# Mutating a minibinder against NrdH-redoxin

The target was NrdH-redoxin from Actinomycetota.

Target sequence: MTNPSDQQIEFYWRPGCPFCMTLERSLNKLNVPYAKRNIWENPADAAFVRSVANGNEVVPTVRIGGTSLVNPSAQQVVTTTNAELPGLLESPTQKSAGFRRRLRR

Starting binder sequence: DSDEEVDDLIDILREADPKQMTAQDVAQWFTLVAKYAGKASEEKYAEIMKALMEKIEEYLPYIAEKAKAQ

The predicted pose of the binder on its target:
Amino acid sequence: MTNPSDQQIEFYWRPGCPFCMTLERSLNKLNVPYAKRNIWENPADAAFVRSVANGNEVVPTVRIGGTSLVNPSAQQVVTTTNAELPGLLESPTQKSAGFRRRLRR
Amino acid sequence: DSDEEVDDLIDILREADPKQMTAQDVAQWFTLVAKYAGKASEEKYAEIMKALMEKIEEYLPYIAEKAKAQ
Repeated sequence: MTNPSDQQIEFYWRPGCPFCMTLERSLNKLNVPYAKRNIWENPADAAFVRSVANGNEVVPTVRIGGTSLVNPSAQQVVTTTNAELPGLLESPTQKSAGFRRRLRR
Repeated sequence: DSDEEVDDLIDILREADPKQMTAQDVAQWFTLVAKYAGKASEEKYAEIMKALMEKIEEYLPYIAEKAKAQ
């Protein structure tokens, strides 16, 4: 079906981070699915962030397929996800279920 | 709407655990709040600045604890 880590949105964060908290709230409001990776709990996750953020542990960092975004907006996450993981942000329903997309003014 | 965005930021700030904040987090809070200077109403900007200063006051004792643990 999919490569697990390359087929989801991975949200690298740590407790107390204001940019992490604001991005997470925005993603939740947009119903964007993500897996959280707490870099204070997992040294490998901290090392990954350093590898994409010029050696610094900059959070939030979001990995989407093969693309990493350092300190992105929620809109950047949505746009990149639609490009890298087409269909991920559509309804979680299967192919046979309806899906509605609404534009609000 | 900048005032609505400030309301969200106030809620997030209230949820922040001062025991887990770093000096960099304090700087990030100031950066987040500063975006709304001149964009949000004066009332909303004063409200979040007050909330931020209160959170920083909660944070200061944990700076001292972290220094002793070093």

All structures and effects on binding described here were computed, not measured by experiment.

## Step 1: D11T and D25I

Following D11T and D25I, the target was predicted to be bound far worse than by the parent sequence, here the starting binder. The binder's Asp11, in helix 1, had formed a salt bridge with the target's Arg25. Its Asp25, in helix 2, had formed another with the target's Arg14 and rested against Pro18. Neither replacement carried a charge, and the variant could not be placed reliably on the target.

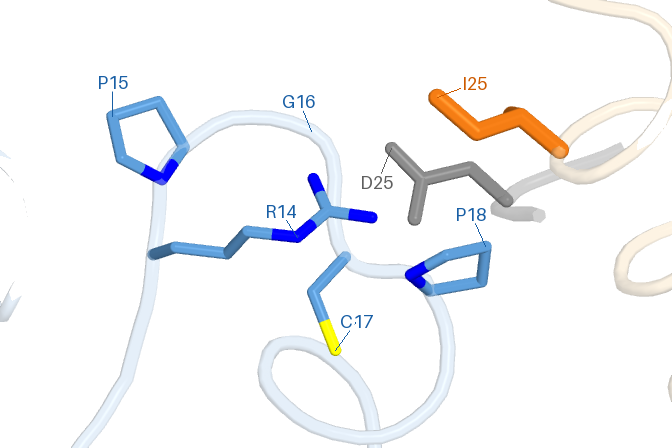
D25I beside the target's Arg14, Pro15, Gly16, Cys17 and Pro18, with the old side chain gray, the new one orange and target residues blue. The close-ups each come from a single predicted structure, whose polar contacts are dashed; some don't hold up in repeat predictions, and the text doesn't count them.

## Step 2: D8Y and M21H

The variant with D8Y and M21H had lower predicted affinity than the parent sequence. In helix 1, the binder's Asp8 had paired with the target's Arg25 and Lys29. Tyrosine instead lay against the target's Thr22 and Arg25 and hydrogen-bonded to its Met21 backbone. The binder's new loop residue His21 only grazed the target's Gly16.

Elsewhere, the binder's Glu5 took over both salt bridges and its Gln20 reached the target's Trp40, but its Ile12 and Ala16 lost contacts. That loss of packing may have outweighed the gains.

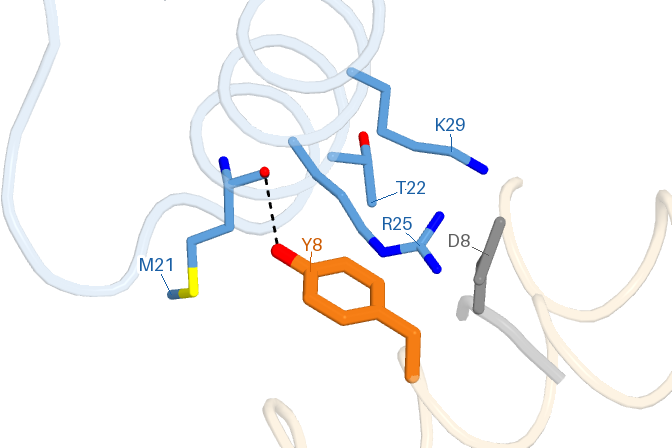
D8Y beside the target's Met21, Thr22, Arg25 and Lys29.

## Step 3: Q28G

Predicted binding strength for Q28G was higher than for the parent sequence. The binder's Gln28, in helix 2, had leaned on the target's Pro18 and Phe19, which glycine hardly reached. The binder's Asp25 gained contact with the target's Gly16, while its Leu32 lost the target's Thr22. Removing a long polar side chain perhaps let the helix settle more comfortably on this nonpolar patch. Q28G joined the parent sequence.

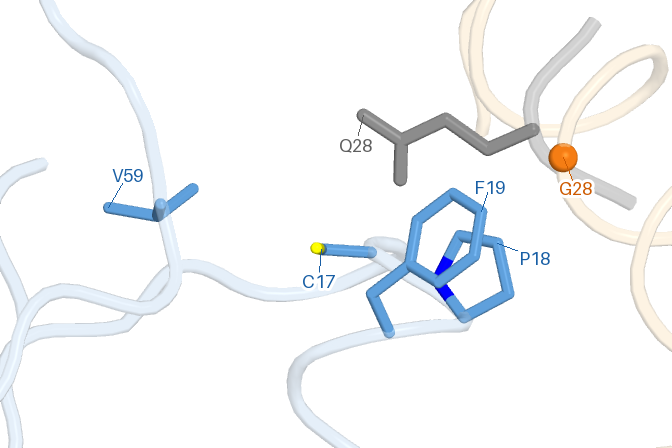
Q28G beside the target's Cys17, Pro18, Phe19 and Val59.

## Step 4: M49K

Under M49K, the modelled interaction was essentially unaffected. Neither methionine nor lysine at this position in the binder's helix 3 made lasting contact with the target, and the mutation was not kept.

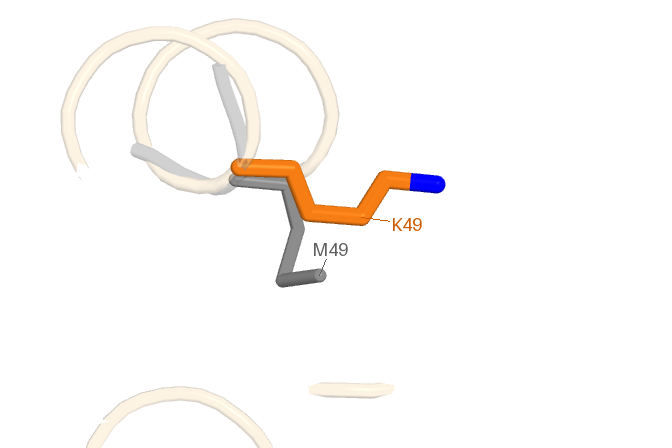
M49K, with no target residue close enough to draw.

## Step 5: F30Y

With F30Y, predicted binding stayed about where it was. Although the binder's position 30 belonged to helix 2, its ring had no steady partner on the target, with or without the added hydroxyl. Phe30 remained.

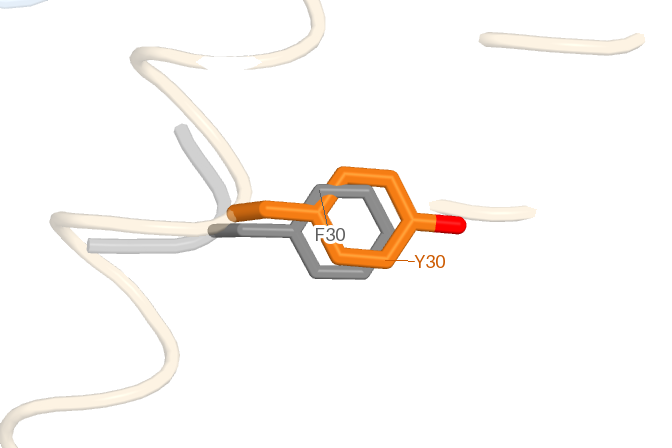
F30Y, with no target residue within drawing range.

## Step 6: D25Y

Following D25Y, the target was expected to be bound far worse than by the parent sequence. Tyrosine on the binder spread over the target's Arg14, Gly16, Cys17 and Pro18, hydrogen-bonding to Arg14 and the Pro15 backbone. It could not, however, reproduce aspartate's salt bridge with Arg14. A well-placed charge appeared to be worth more here than broader contact.

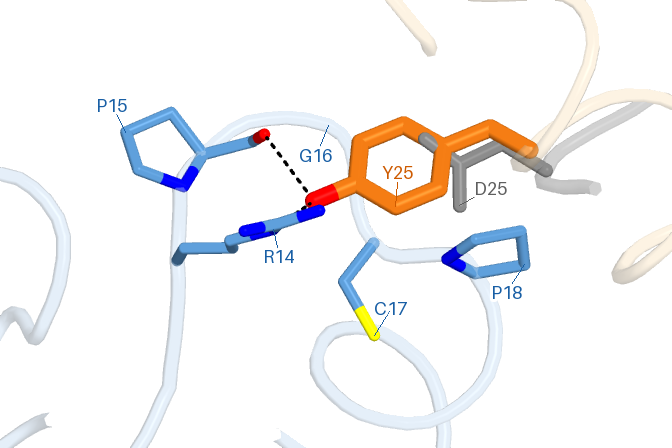
D25Y beside the target's Arg14, Pro15, Gly16, Cys17 and Pro18.

## Step 7: I12V and I48L

For I12V with I48L, computed affinity was similar to that of the parent sequence. The binder's Ile12, in helix 1, had nestled against the target's Met21, Thr22 and Arg25. The shorter valine lost Thr22, while the binder's Trp29 gained the target's Met21. Position 48, in the binder's helix 3, stayed out of the interface. Neither mutation was retained.

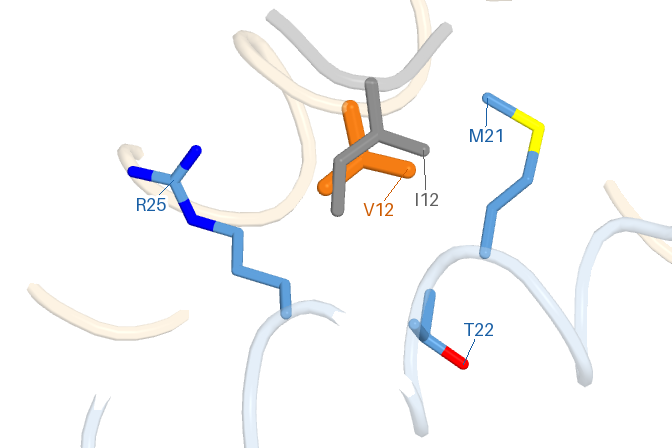
I12V beside the target's Met21, Thr22 and Arg25.

## Step 8: D25I

Predicted binding strength for D25I alone was far lower than for the parent sequence, and no dependable binding pose emerged. Isoleucine offered the target's Arg14 neither a charge nor a side-chain hydrogen bond. This mutation could therefore have been enough to explain step 1.

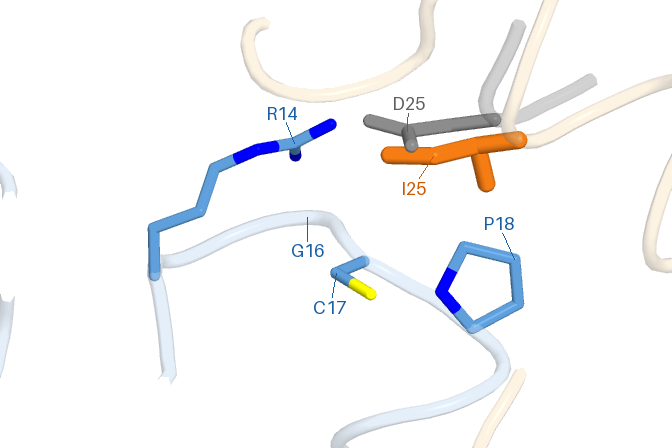
D25I laid onto the earlier design's pose, beside the target's Arg14, Gly16, Cys17 and Pro18.

## Step 9: D11Y and D25H

Under D11Y and D25H, the modelled interaction was strongly disfavoured, and the binder's placement became uncertain. Tyrosine and histidine can hydrogen-bond, but neither supplied the negative charge that had paired with the target's Arg25 and Arg14. Because the binder's Asp25 changed too, the importance of its Asp11 remained unresolved.

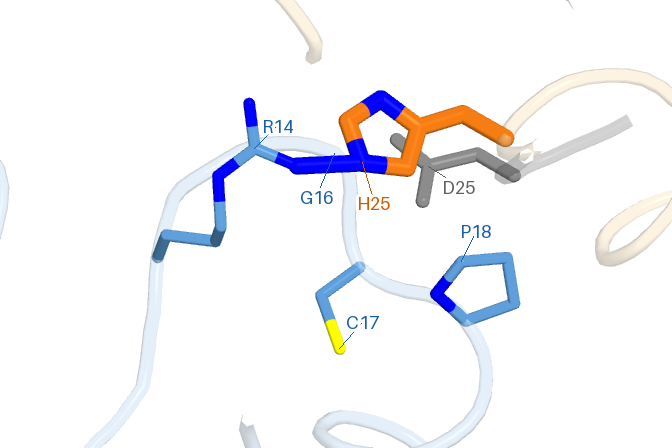
D25H beside the target's Arg14, Gly16, Cys17 and Pro18.

## Step 10: D8W and W29N

With D8W and W29N, predicted binding fell sharply. The first mutation removed the binder's charged partner for the target's Arg25 and Lys29. The second put a small polar group in helix 2, where a large ring had covered the target's Pro18. No trustworthy pose resulted, and either change could have been responsible.

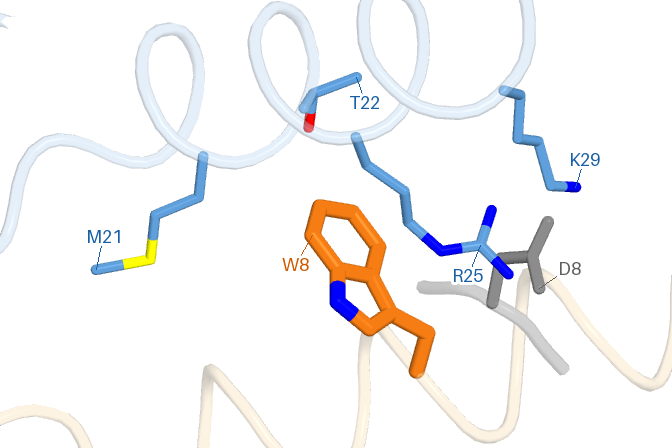
D8W beside the target's Met21, Thr22, Arg25 and Lys29.

## Step 11: D8Q and L9H

Following D8Q and L9H, the target was predicted to be held far more weakly than by the parent sequence. The binder's neutral Gln8 merely brushed the target's Lys29 and formed no salt bridges. Beside it, His9 pressed against the target's Thr22, which leucine had scarcely reached. The lost charge was a plausible cause, though histidine may also have contributed.

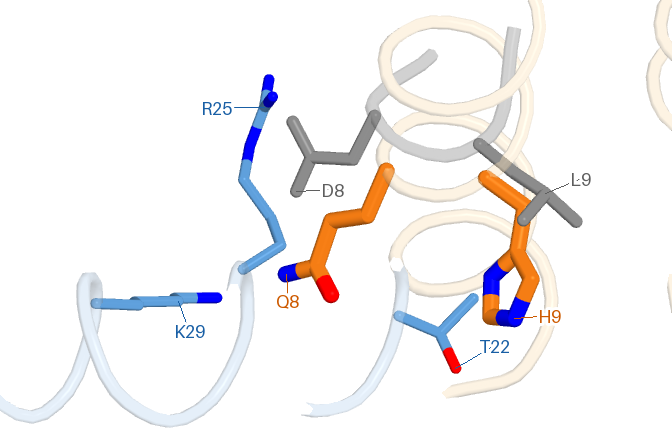
D8Q and L9H beside the target's Thr22, Arg25 and Lys29.

## Step 12: I12V

On its own, I12V gave a predicted affinity similar to that of the parent sequence. Valine again kept the target's Met21 and Arg25 and gave up Thr22, suggesting that this last contact was dispensable. The binder retained Ile12.

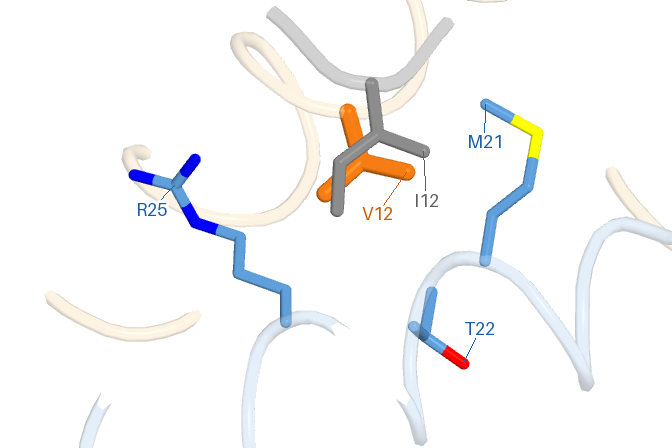
I12V beside the target's Met21, Thr22 and Arg25.

## Step 13: L9M and E15L

Computed binding strength for L9M with E15L was about level with the parent sequence. Before and after, these helix 1 positions of the binder only skimmed the target's Thr22 and Met21, respectively. They seemed too peripheral for these nonpolar replacements to add much, and neither was kept.

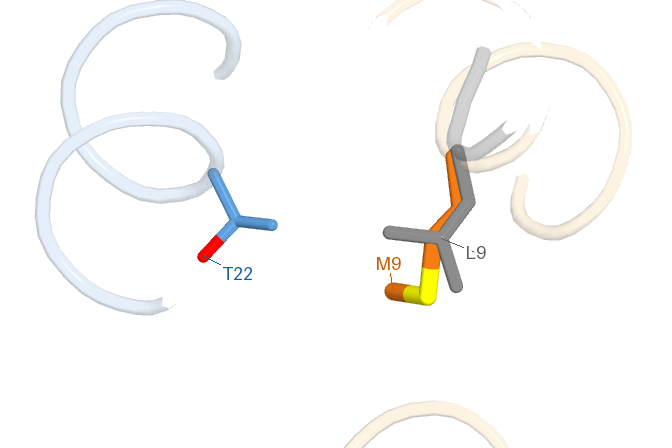
L9M beside the target's Thr22.

## Step 14: A23S

Under A23S, the predicted interaction was largely unchanged. Neither alanine nor serine at the start of the binder's helix 2 engaged the target consistently, so Ala23 stayed.

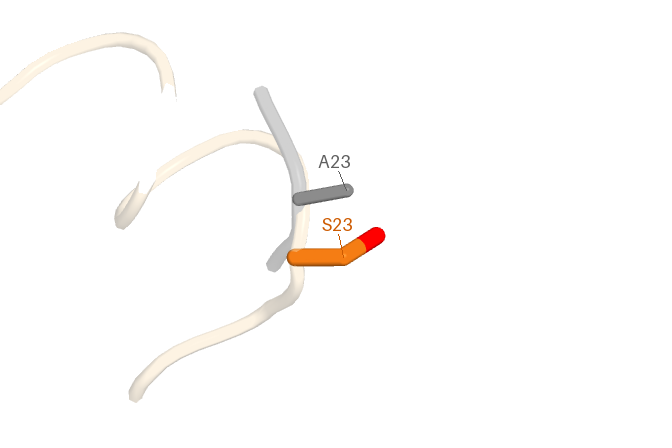
A23S, with no target residue near enough to show.

## Step 15: Q20Y

With Q20Y, predicted binding went up. Gln20, in the loop between the binder's first two helices, had rested on the target's Pro15. Tyrosine kept that contact and also reached the target's Trp40. Aromatic rings fit well against proline and tryptophan, which probably explained the gain. Q20Y was carried forward alongside Q28G.

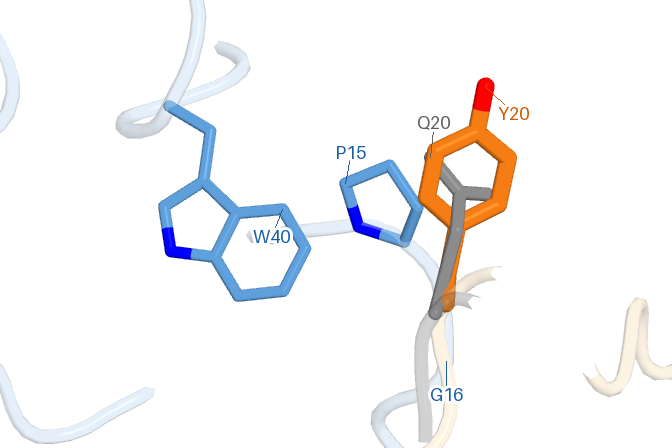
Q20Y beside the target's Pro15, Gly16 and Trp40.

## Step 16: T31I and I63E

Following T31I and I63E, the target was expected to be bound better than by the parent sequence. The binder's position 31, in helix 2, met the target's Phe19 before and after, but isoleucine offered the ring a more hydrophobic surface. Position 63, in the binder's helix 3, made no sustained target contact. T31I had the more direct explanation, but neither mutation was tested alone. Both entered the parent sequence.

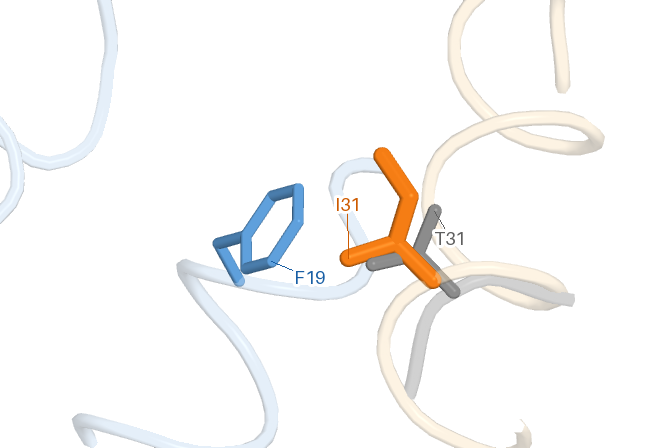
T31I beside the target's Phe19.

## Step 17: M49K

In the updated parent sequence, M49K left predicted affinity much the same. As in step 4, the binder's position 49 had no stable contact with the target, and methionine was retained.

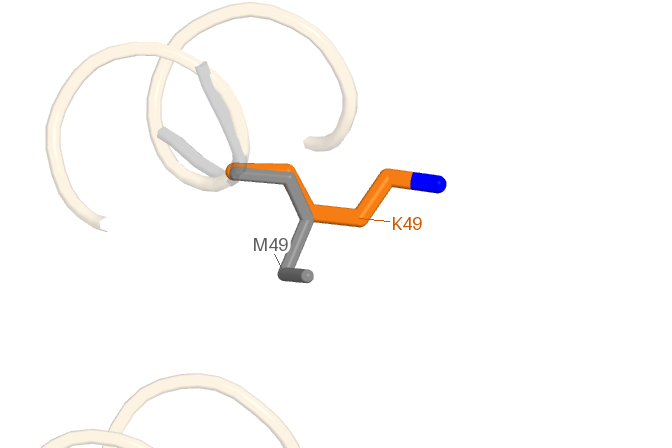
M49K, with no target residue close enough to draw.

## Step 18: D8Y

Predicted binding strength for D8Y alone was lower than for the parent sequence. The binder's tyrosine only glanced off the target's Arg25 and Lys29, where aspartate had bridged to both. This isolated mutation supported the inference that negative charge mattered here, and Asp8 stayed.

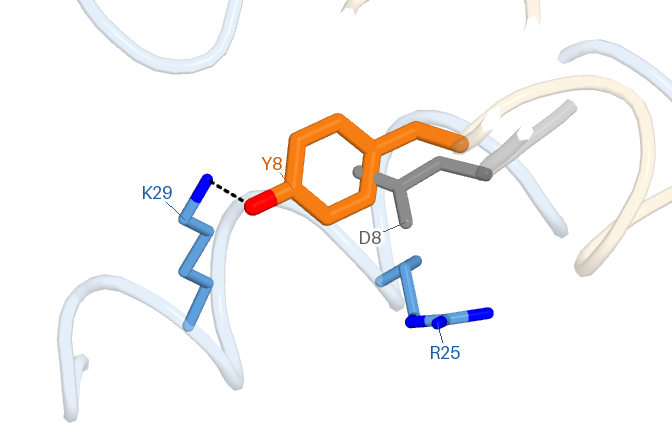
D8Y beside the target's Arg25 and Lys29.

## The final design

The best design carried Q20Y, Q28G, T31I and I63E. It was predicted to bind far better than the starting binder, with a confidently modelled interface.

Final binder sequence: DSDEEVDDLIDILREADPKYMTAQDVAGWFILVAKYAGKASEEKYAEIMKALMEKIEEYLPYEAEKAKAQ

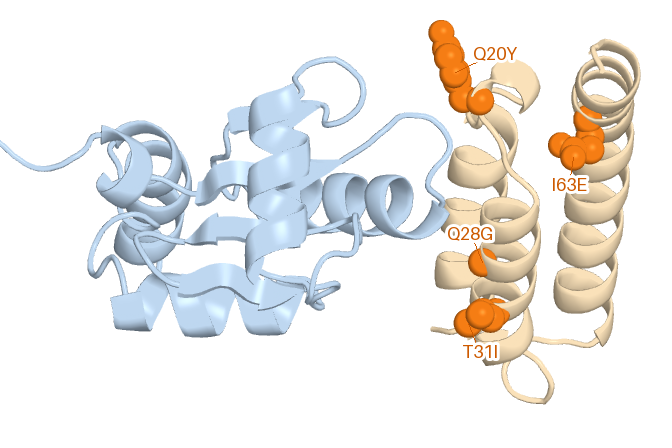
The whole final complex, with the target pale blue, the binder pale orange and side chains that differ from the start as orange spheres.

## What the target wanted from a binder

The predictions favoured negative charges flanking a nonpolar centre. The binder's Asp25 faced the target's Arg14, and its Asp8 faced the target's Arg25 and Lys29. Every variant that replaced either aspartate fared worse, even when new contacts formed. The binder's Asp11 also bridged to the target's Arg25, but was never tested alone.

In the centre, the binder's Trp29, Ile31 and Leu32 covered the target's Pro18 and Phe19, and glycine was preferred to glutamine at binder position 28. The binder's Ile12 and Ala16 met the target's Met21, with valine an acceptable substitute for Ile12. An aromatic ring at binder position 20 suited the target's Pro15 and Trp40.

Substitutions confined to peripheral or noncontacting positions made little difference. Above all, the predictions argued against trading the salt-bridging aspartates for neutral or bulky side chains.